Q: What is the target, and where is its site?

A: It is a DNA-binding protein from Actinomycetes, possibly just one domain of it. The site is mostly helical, mixing charged and hydrophobic side chains. All structures here are computed, and every verdict on binding is a prediction from the modelled interface, not a measurement.

Q: The target sequence is: MSKSLSTGQLSERWERSPRWIAEQAKAGAIPGAWKLGHLWRFLEADIEAHELAQAVGSNIFELSDQAQRRRTA

The starting nanobody, numbered sequentially rather than by an antibody scheme, is: QVQLQESGGGLVQAGGSLRLSCAASGITISTNYAAWYRQTPGKQRERIAIISRLGLTAYVDSVKGRFTISRDDAKNTMYLQMNSLIPEDTAVYYCNLGKYPLGSSPDFWGRGTQVTVSS

Predicted structure:
């Protein structure tokens, strides 16, 4: 059975507000997002692939780089 | 307790190759995101290669095609094969393990190994 995440779980993982996550999902910016009623669900395998793709360029993970206490590395 | 130990660094001429190893104890590499970073004096530490729990890999453009990250789950060891080395690759190389690629999750670092590429 494929594991999925709630907006709250992804919010904790990415250190972004649940509102921001929902806005990105609505905009089609989060692969593996789908709606069950008014709730967003996110397939964990697609989230992992998305995270790694964000690590390829100079923007290792744009969604969370500003939150790091240390300088970007 | 968690320990990460890099090995395989040293002095090499331009055009040469090195293979770095990162042996882990007290933590399992394959259940984490694993990465190699490097740092030169006067620059920020840079994540140059990463391997996901599923085995997907990514590289910064400056090393793509020359460096290959891999792991051996039976030996709990991660590697960086470094080919076609150039003087700009001179740096301290660190292995890093973390639960997610996010910066605030707990992660673990090795002590680093020096790689020096002479022209």
């Amino acid at each position: 059975m494929s594991k999925s995440l709630s907006t709250g779980q992804l919010s904790e993982r990415w250190e972004r507000s649940p509102r921001w996550i929902a806005e990105q999902a609505k905009a089609g910016a989060i692969p593996g997002a789908w709606k069950l009623g008014h709730l967003w669900r996110f397939l964990e395998a697609d989230i992992e692939a998305h995270e790694l793709a964000q690590a390829v360029g100079s923007n290792i993970f744009e969604l969370s780089d500003q939150a790091q206490r240390r300088r970007t590395a | 307790q968690v320990q990460l130990q890099e090995s395989g660094g040293g002095l090499v001429q331009a055009g040469g190759s090195l293979r770095l190893s990162c042996a882990a104890s007290g933590i399992t590499i394959s259940t984490n995101y694993a990465a190699w970073y490097r740092q030169t004096p006067g620059k920020q530490r840079e994540r140059i290669a990463i391997i996901s729990r599923l085995g997907l890999t990514a590289y910064v453009d400056s090393v793509k095609g020359r460096f290959t990250i891999s792991r051996d789950d039976a030996k709990n060891t991660m590697y960086l094969q470094m080919n076609s080395l150039i003087p700009e690759d001179t740096a301290v190389y660190y292995c890093n393990l973390g639960k997610y690629p996010l910066g605030s999750s707990p992660d673990f670092w090795g002590r680093g190994t020096q790689v020096t590429v002479s022209s």

Would you keep or drop a candidate with the binder mutations Y33E, Y59W and G103Y?

A: Y33, in CDR1, packs against target E48 and hydrogen-bonds to E51. Y59, in CDR2, grazes target V56, while G103, in CDR3, has no steady partner. Drop it; predicted binding suffers, and no reliable pose emerges. Glutamate may be repelled by the target's glutamates, but no mutation is isolated.

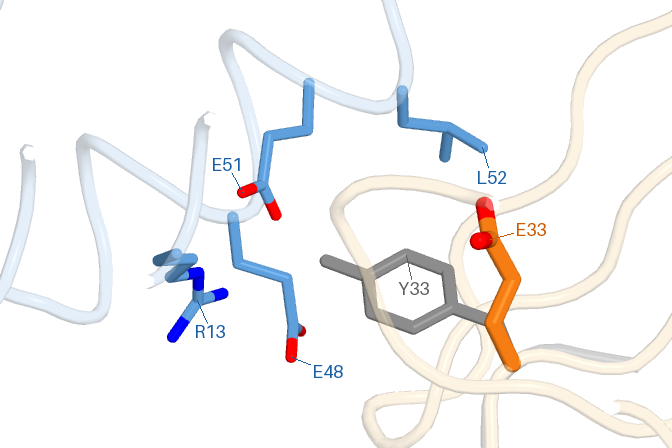
Y33E on the earlier pose near target R13, E48, E51 and L52, with the old side chain gray, the new orange and target residues blue. These views use one predicted model apiece and draw its polar contacts as dashes; the text follows the consensus of the predictions, so the two can differ.

Q: Does L56Q leave binding intact?

A: L56, in CDR2, rests against target A49. Predicted binding is essentially untouched, though the pose is too uncertain to explain why. The starting sequence remains the working design.

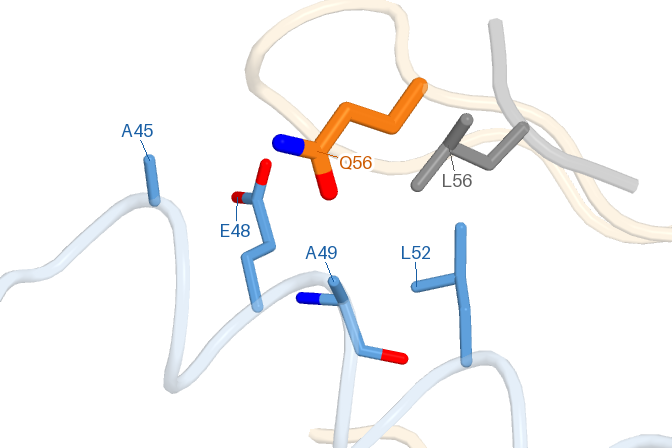
L56Q near target A45, E48, A49 and L52.

Q: Does G103T make a better or a worse binder?

A: The glycine has no lasting target contact. The prediction is a better binder, which becomes the working design. Threonine hydrogen-bonds to the target's R13 backbone and packs against W14 and E15. The pose shifts and binder Y33 loses its contacts, but a small polar side chain apparently gives CDR3 a useful foothold.

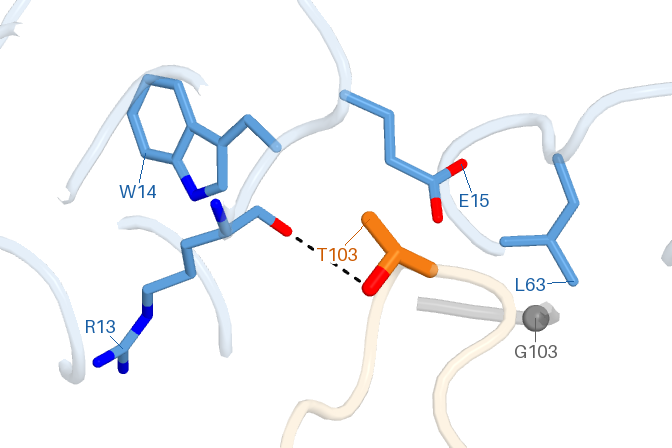
G103T near target R13, W14 and E15, with the old binder laid onto the new pose.

Q: Would Y100W with P101Y be a step backward?

A: These CDR3 residues lie against target R13 and E51, respectively. Yes, predicted binding worsens sharply, with no dependable pose. Two larger side chains may crowd the loop, and losing proline may loosen it.

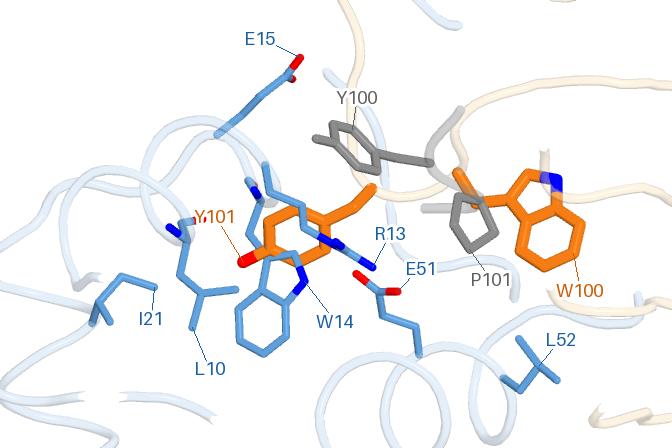
Y100W and P101Y on the earlier pose near target R13, W14 and E51.

Q: Would you keep or drop T103W?

A: T103 touches target W14 and E15 and bonds to the R13 backbone. Drop it; modelled binding suffers. Tryptophan packs against R13 and W14 without that hydrogen bond, and binder L102 leaves target F61. The ring is probably too bulky here.

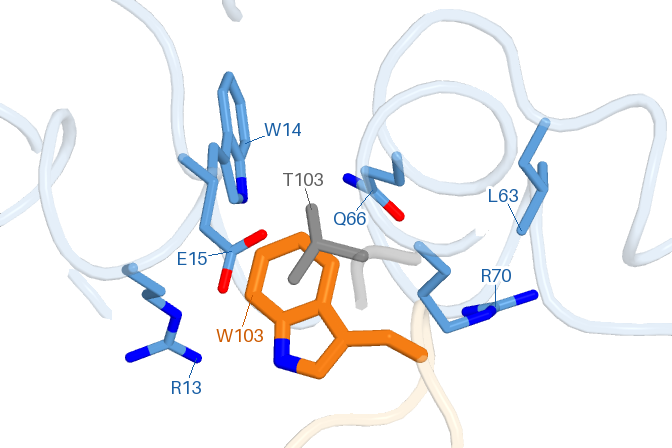
T103W near target R13, W14 and E15.

Q: Does A58L leave binding intact?

A: A58, in CDR2, sits against target L52. No, it severely impairs predicted binding, and no pose is trustworthy. Alanine probably fits a space too tight for leucine.

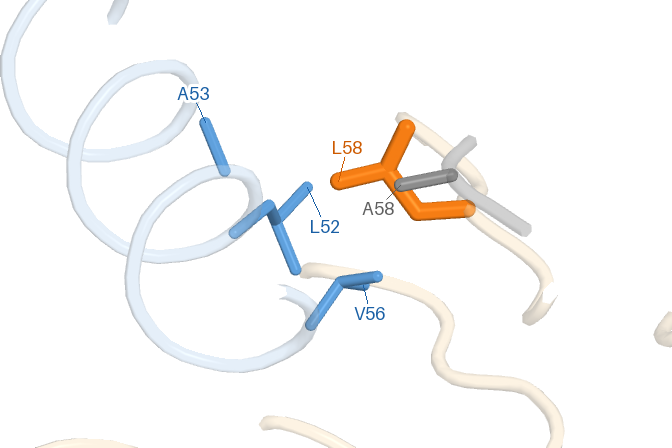
A58L near target L52, A53 and V56.

Q: Is the binder better or worse with R53N?

A: R53, in CDR2, forms salt bridges with target E44 and E48. The prediction is a worse binder, without a convincing pose. Losing those bridges with nothing in return may be the cost, though one substitution cannot show that charge is required.

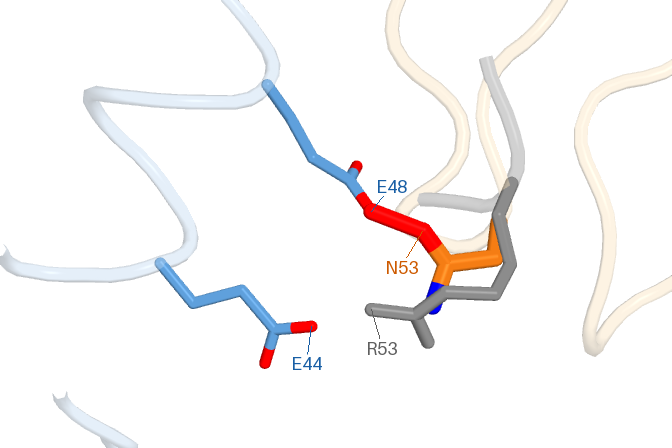
R53N near target E44 and E48.

Q: Would S105A be a step backward?

A: S105, in CDR3, has no consistent partner. No, in the predictions it is more like standing still, so serine stays. Alanine brushes target R70, while binder L102 loses target F61. The position seems peripheral.

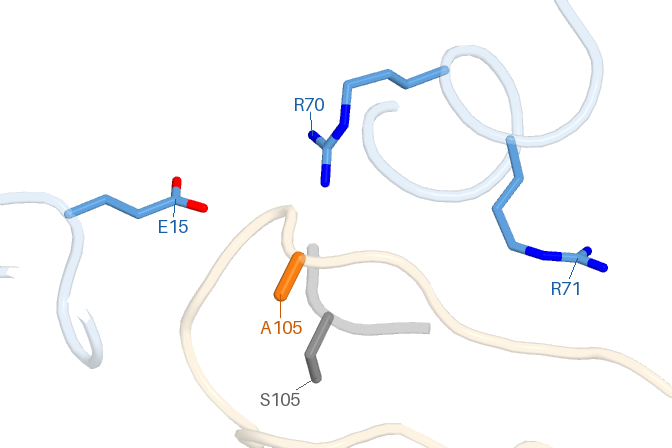
S105A near target E15, R70 and R71.

Q: Would you keep or drop Y100F?

A: Y100 lies against target R13. Drop it; predicted binding suffers. Phenylalanine retains that packing and binder Y33 gains contacts, but binder R47, I50 and L102 lose target I60, A55 and F61, respectively. The hydroxyl seems to matter, although the contacts don't show how.

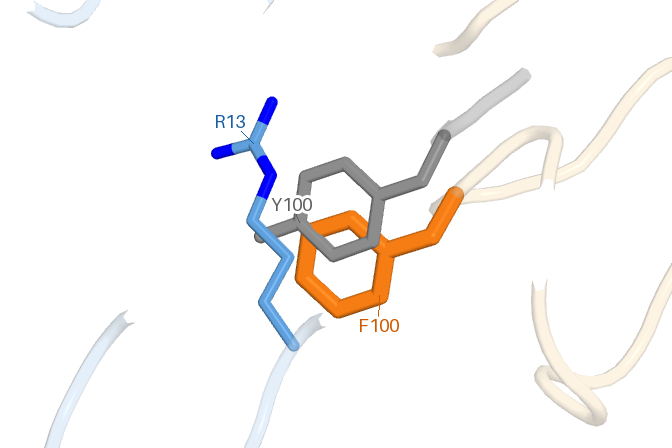
Y100F beside target R13.

Q: Does Y100H leave binding intact?

A: This replaces the same tyrosine against target R13. No, it impairs modelled binding and leaves the pose uncertain. Histidine's smaller ring may be a poorer surface for arginine.

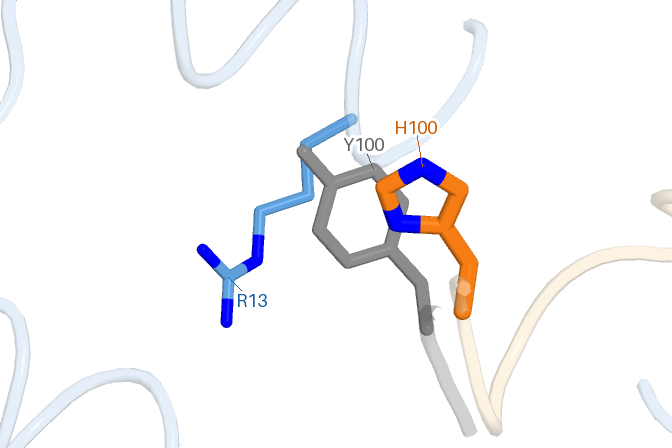
Y100H beside target R13.

Q: Do R53P and L56Q together make a better or a worse binder?

A: R53 pairs with target E44 and E48, and L56 now touches E48 and A49. The prediction is a better binder, so both enter the working design. P53 only skims target E48, but Q56 hydrogen-bonds to E48 and the A45 backbone. In the shifted pose, binder Y33 bonds to target R13 and E51 and packs against E48, while binder R47 loses contacts. Proline may shape CDR2 so that neutral hydrogen bonds replace the salt bridges. L56Q alone changed little in the starting design, but proline is untested alone, so credit stays with the pair.

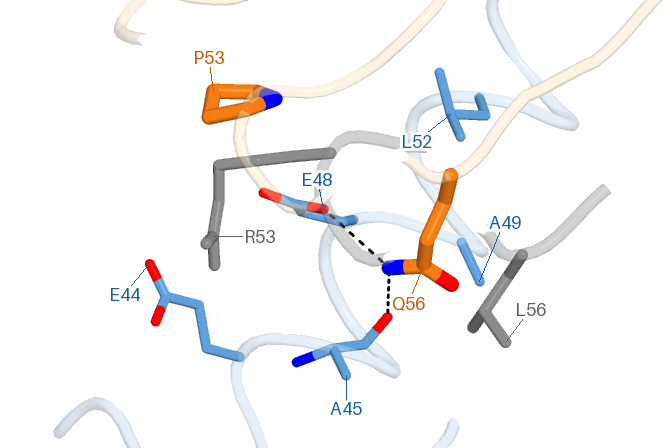
R53P and L56Q near target E44, A45, E48 and A49.

Q: Would I50L, P101V and T103S together be a step backward?

A: I50, in CDR2, meets target L52, P101 meets E51, and T103 meets W14 and E15. Yes, predicted binding worsens. L50 and V101 both add target A55, but S103 retains only E15, and binder Y33 slips off target E48 as the pose moves. This candidate cannot assign the blame.

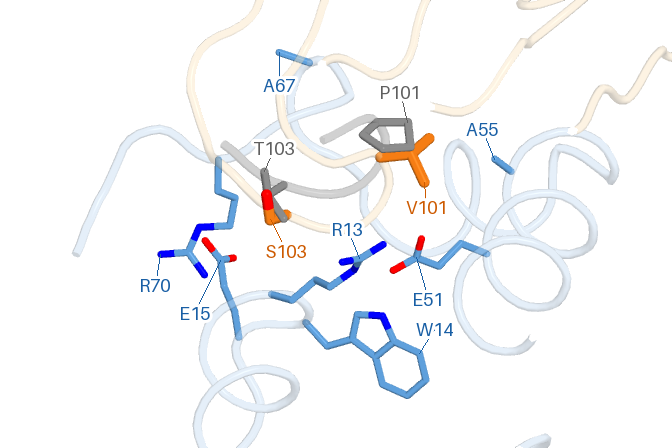
P101V and T103S near target W14, E15, E51 and A55.

Q: Would you keep or drop I50K with S52H and P101H?

A: I50 and its CDR2 neighbour S52 both touch target L52. S52 also packs against and hydrogen-bonds to target E48, and P101 contacts E51. Drop it; predicted binding suffers badly, with no credible pose. A charge against leucine or crowding at serine's position could each contribute.

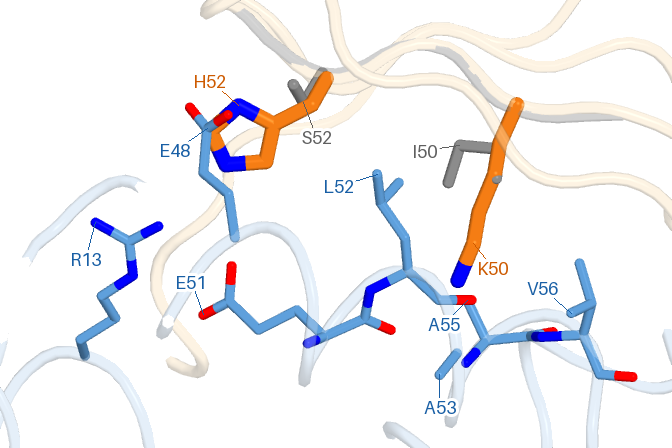
I50K and S52H on the earlier pose near target E48, E51 and L52.

Q: Does L54W leave binding intact?

A: L54, in CDR2, nestles against target E44, A45 and E48, and its backbone bonds to E48. No, predicted binding is greatly impaired and the pose is unresolved. Tryptophan may be too large to let that backbone approach.

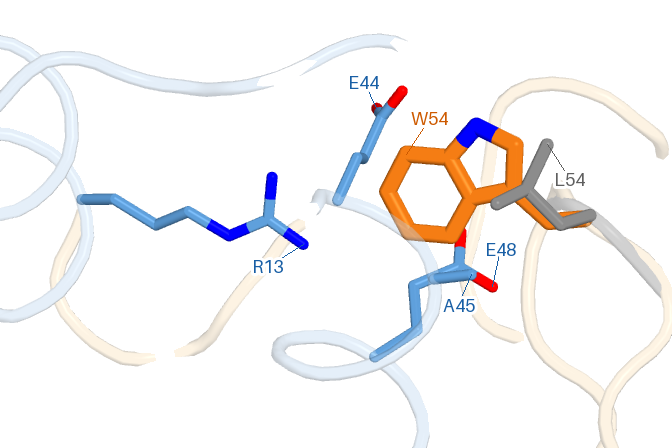
L54W on the earlier pose near target E44, A45 and E48.

Q: Is the binder better or worse with T103S alone?

A: T103 packs against target W14 and E15. Neither; predicted binding stays comparable, and threonine remains. Serine makes a backbone hydrogen bond with target R70, binder S104 makes one with target E15, and binder L102 trades target A55 for W14. These adjustments may offset the missing methyl group.

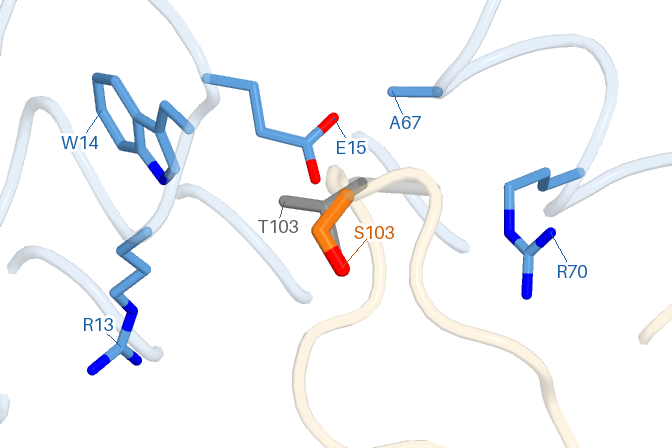
T103S near target W14, E15 and R70.

Q: Would I50L with P101V be a step backward?

A: The old residues contact target L52 and E51, respectively. Yes, modelled binding worsens. Both contacts survive and L50 adds target V56, but the pose shifts, separating binder Y33 from target E48 and binder S52 from target L52. That lost packing may outweigh the gain.

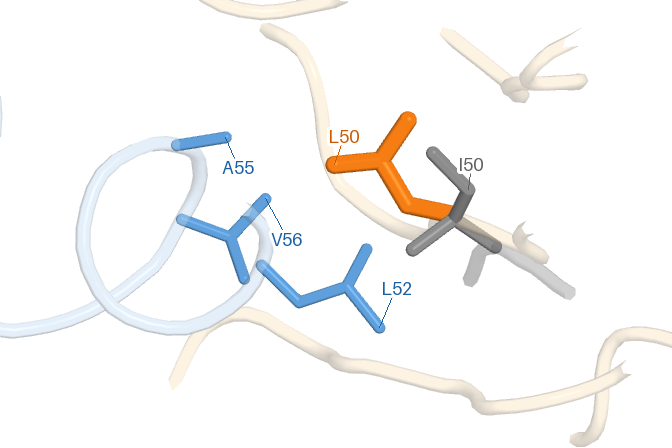
I50L near target L52, A55 and V56.

Q: Would you keep or drop P101V by itself?

A: P101 rests on target E51. Drop it; predicted binding suffers. Valine still touches E51, and binder T103 regains its bond to the target's R13 backbone, but binder Y33 and L102 lose target E48 and A55. Proline's rigidity probably organizes CDR3, and its loss could explain both earlier setbacks containing P101V.

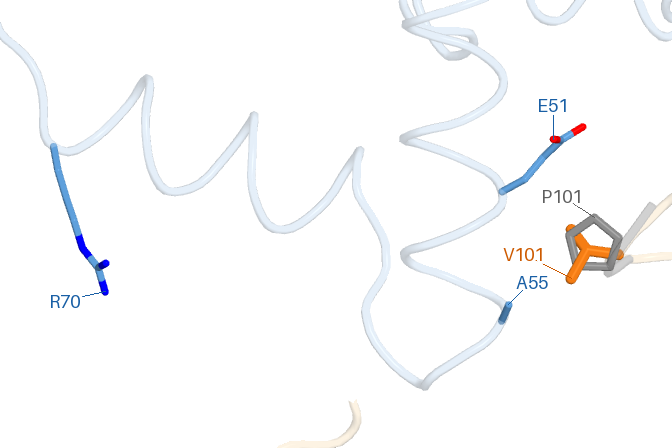
P101V near target E51, A55 and R70.

Q: Does combining P53Y, Y100E and S105W leave binding intact?

A: P53 grazes target E48, Y100 lies against R13, and S105 has no stable contact. No, predicted binding is heavily impaired, with no reliable pose. Glutamate could in principle pair with arginine, but it removes the aromatic surface, and either new bulky residue might also interfere.

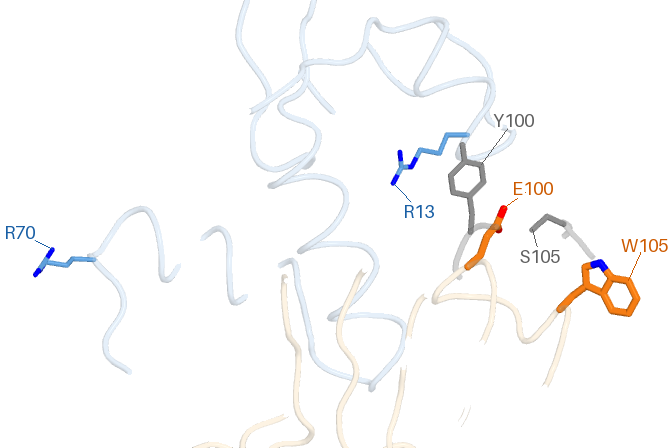
Y100E and S105W near target R13 and R70.

Q: Do I50L, T57S and G98V make a better or a worse binder?

A: I50 packs against target L52, T57 in CDR2 brushes it, and G98 in CDR3 has no steady partner. The prediction is a better binder, and all three join the working design. The pose shifts, L50 spans target L52 and V56, and binder T103 bonds to the target's R13 backbone again. S57 still only brushes L52, and V98 makes no lasting contact. Broader hydrophobic packing or a firmer CDR3 may help, but no mutation is isolated.

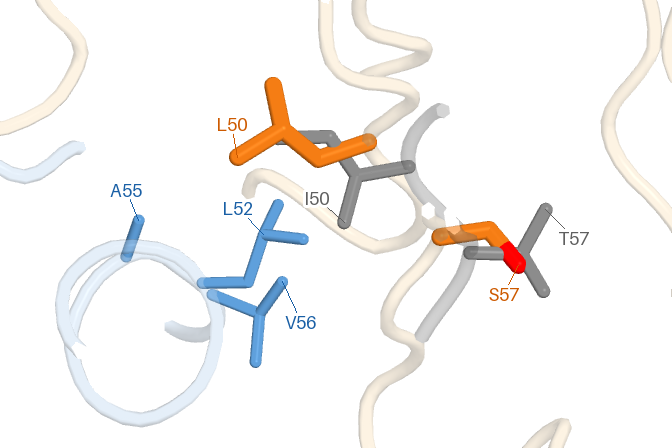
I50L and T57S near target L52, A55 and V56.

Q: Which design is best overall?

A: The one carrying I50L, R53P, L56Q, T57S, G98V and G103T. It has a confidently modelled interface and is predicted to bind far better than the start.

Its sequence is: QVQLQESGGGLVQAGGSLRLSCAASGITISTNYAAWYRQTPGKQRERIALISPLGQSAYVDSVKGRFTISRDDAKNTMYLQMNSLIPEDTAVYYCNLVKYPLTSSPDFWGRGTQVTVSS

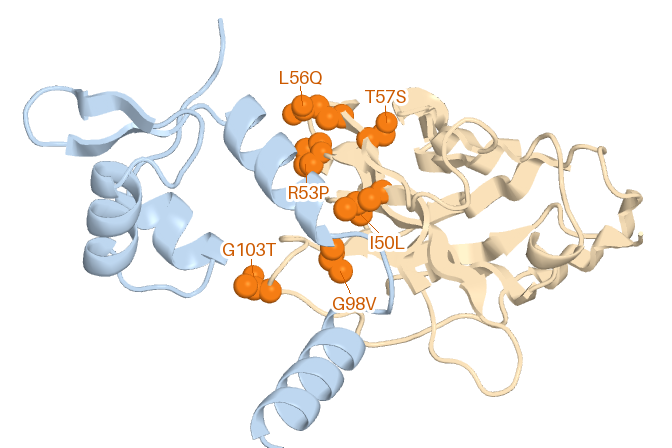
The whole final complex, with the target pale blue, the binder pale orange and side chains that differ from the start as orange spheres.

Q: What does this target want from a binder?

A: The predictions favor compact hydrophobic side chains over target L52 and V56, supplied by binder L50, A58 and framework V60. Around target E48, they favor neutral hydrogen-bonding groups from binder S52, Q56 and the L54 backbone, with P53 alongside. Binder Y33 links target R13 and E51.

In CDR3, they favor tyrosine at 100 against target R13, proline at 101 against E51, leucine at 102 against E51, Q54 and A55, and a small hydroxyl-bearing residue at 103, near W14 and E15. They argue against extra bulk at binder positions 54, 58 and 103, and against replacing Y100 or P101. New charges at binder positions 33 and 50 also look risky, though those appear only in combinations.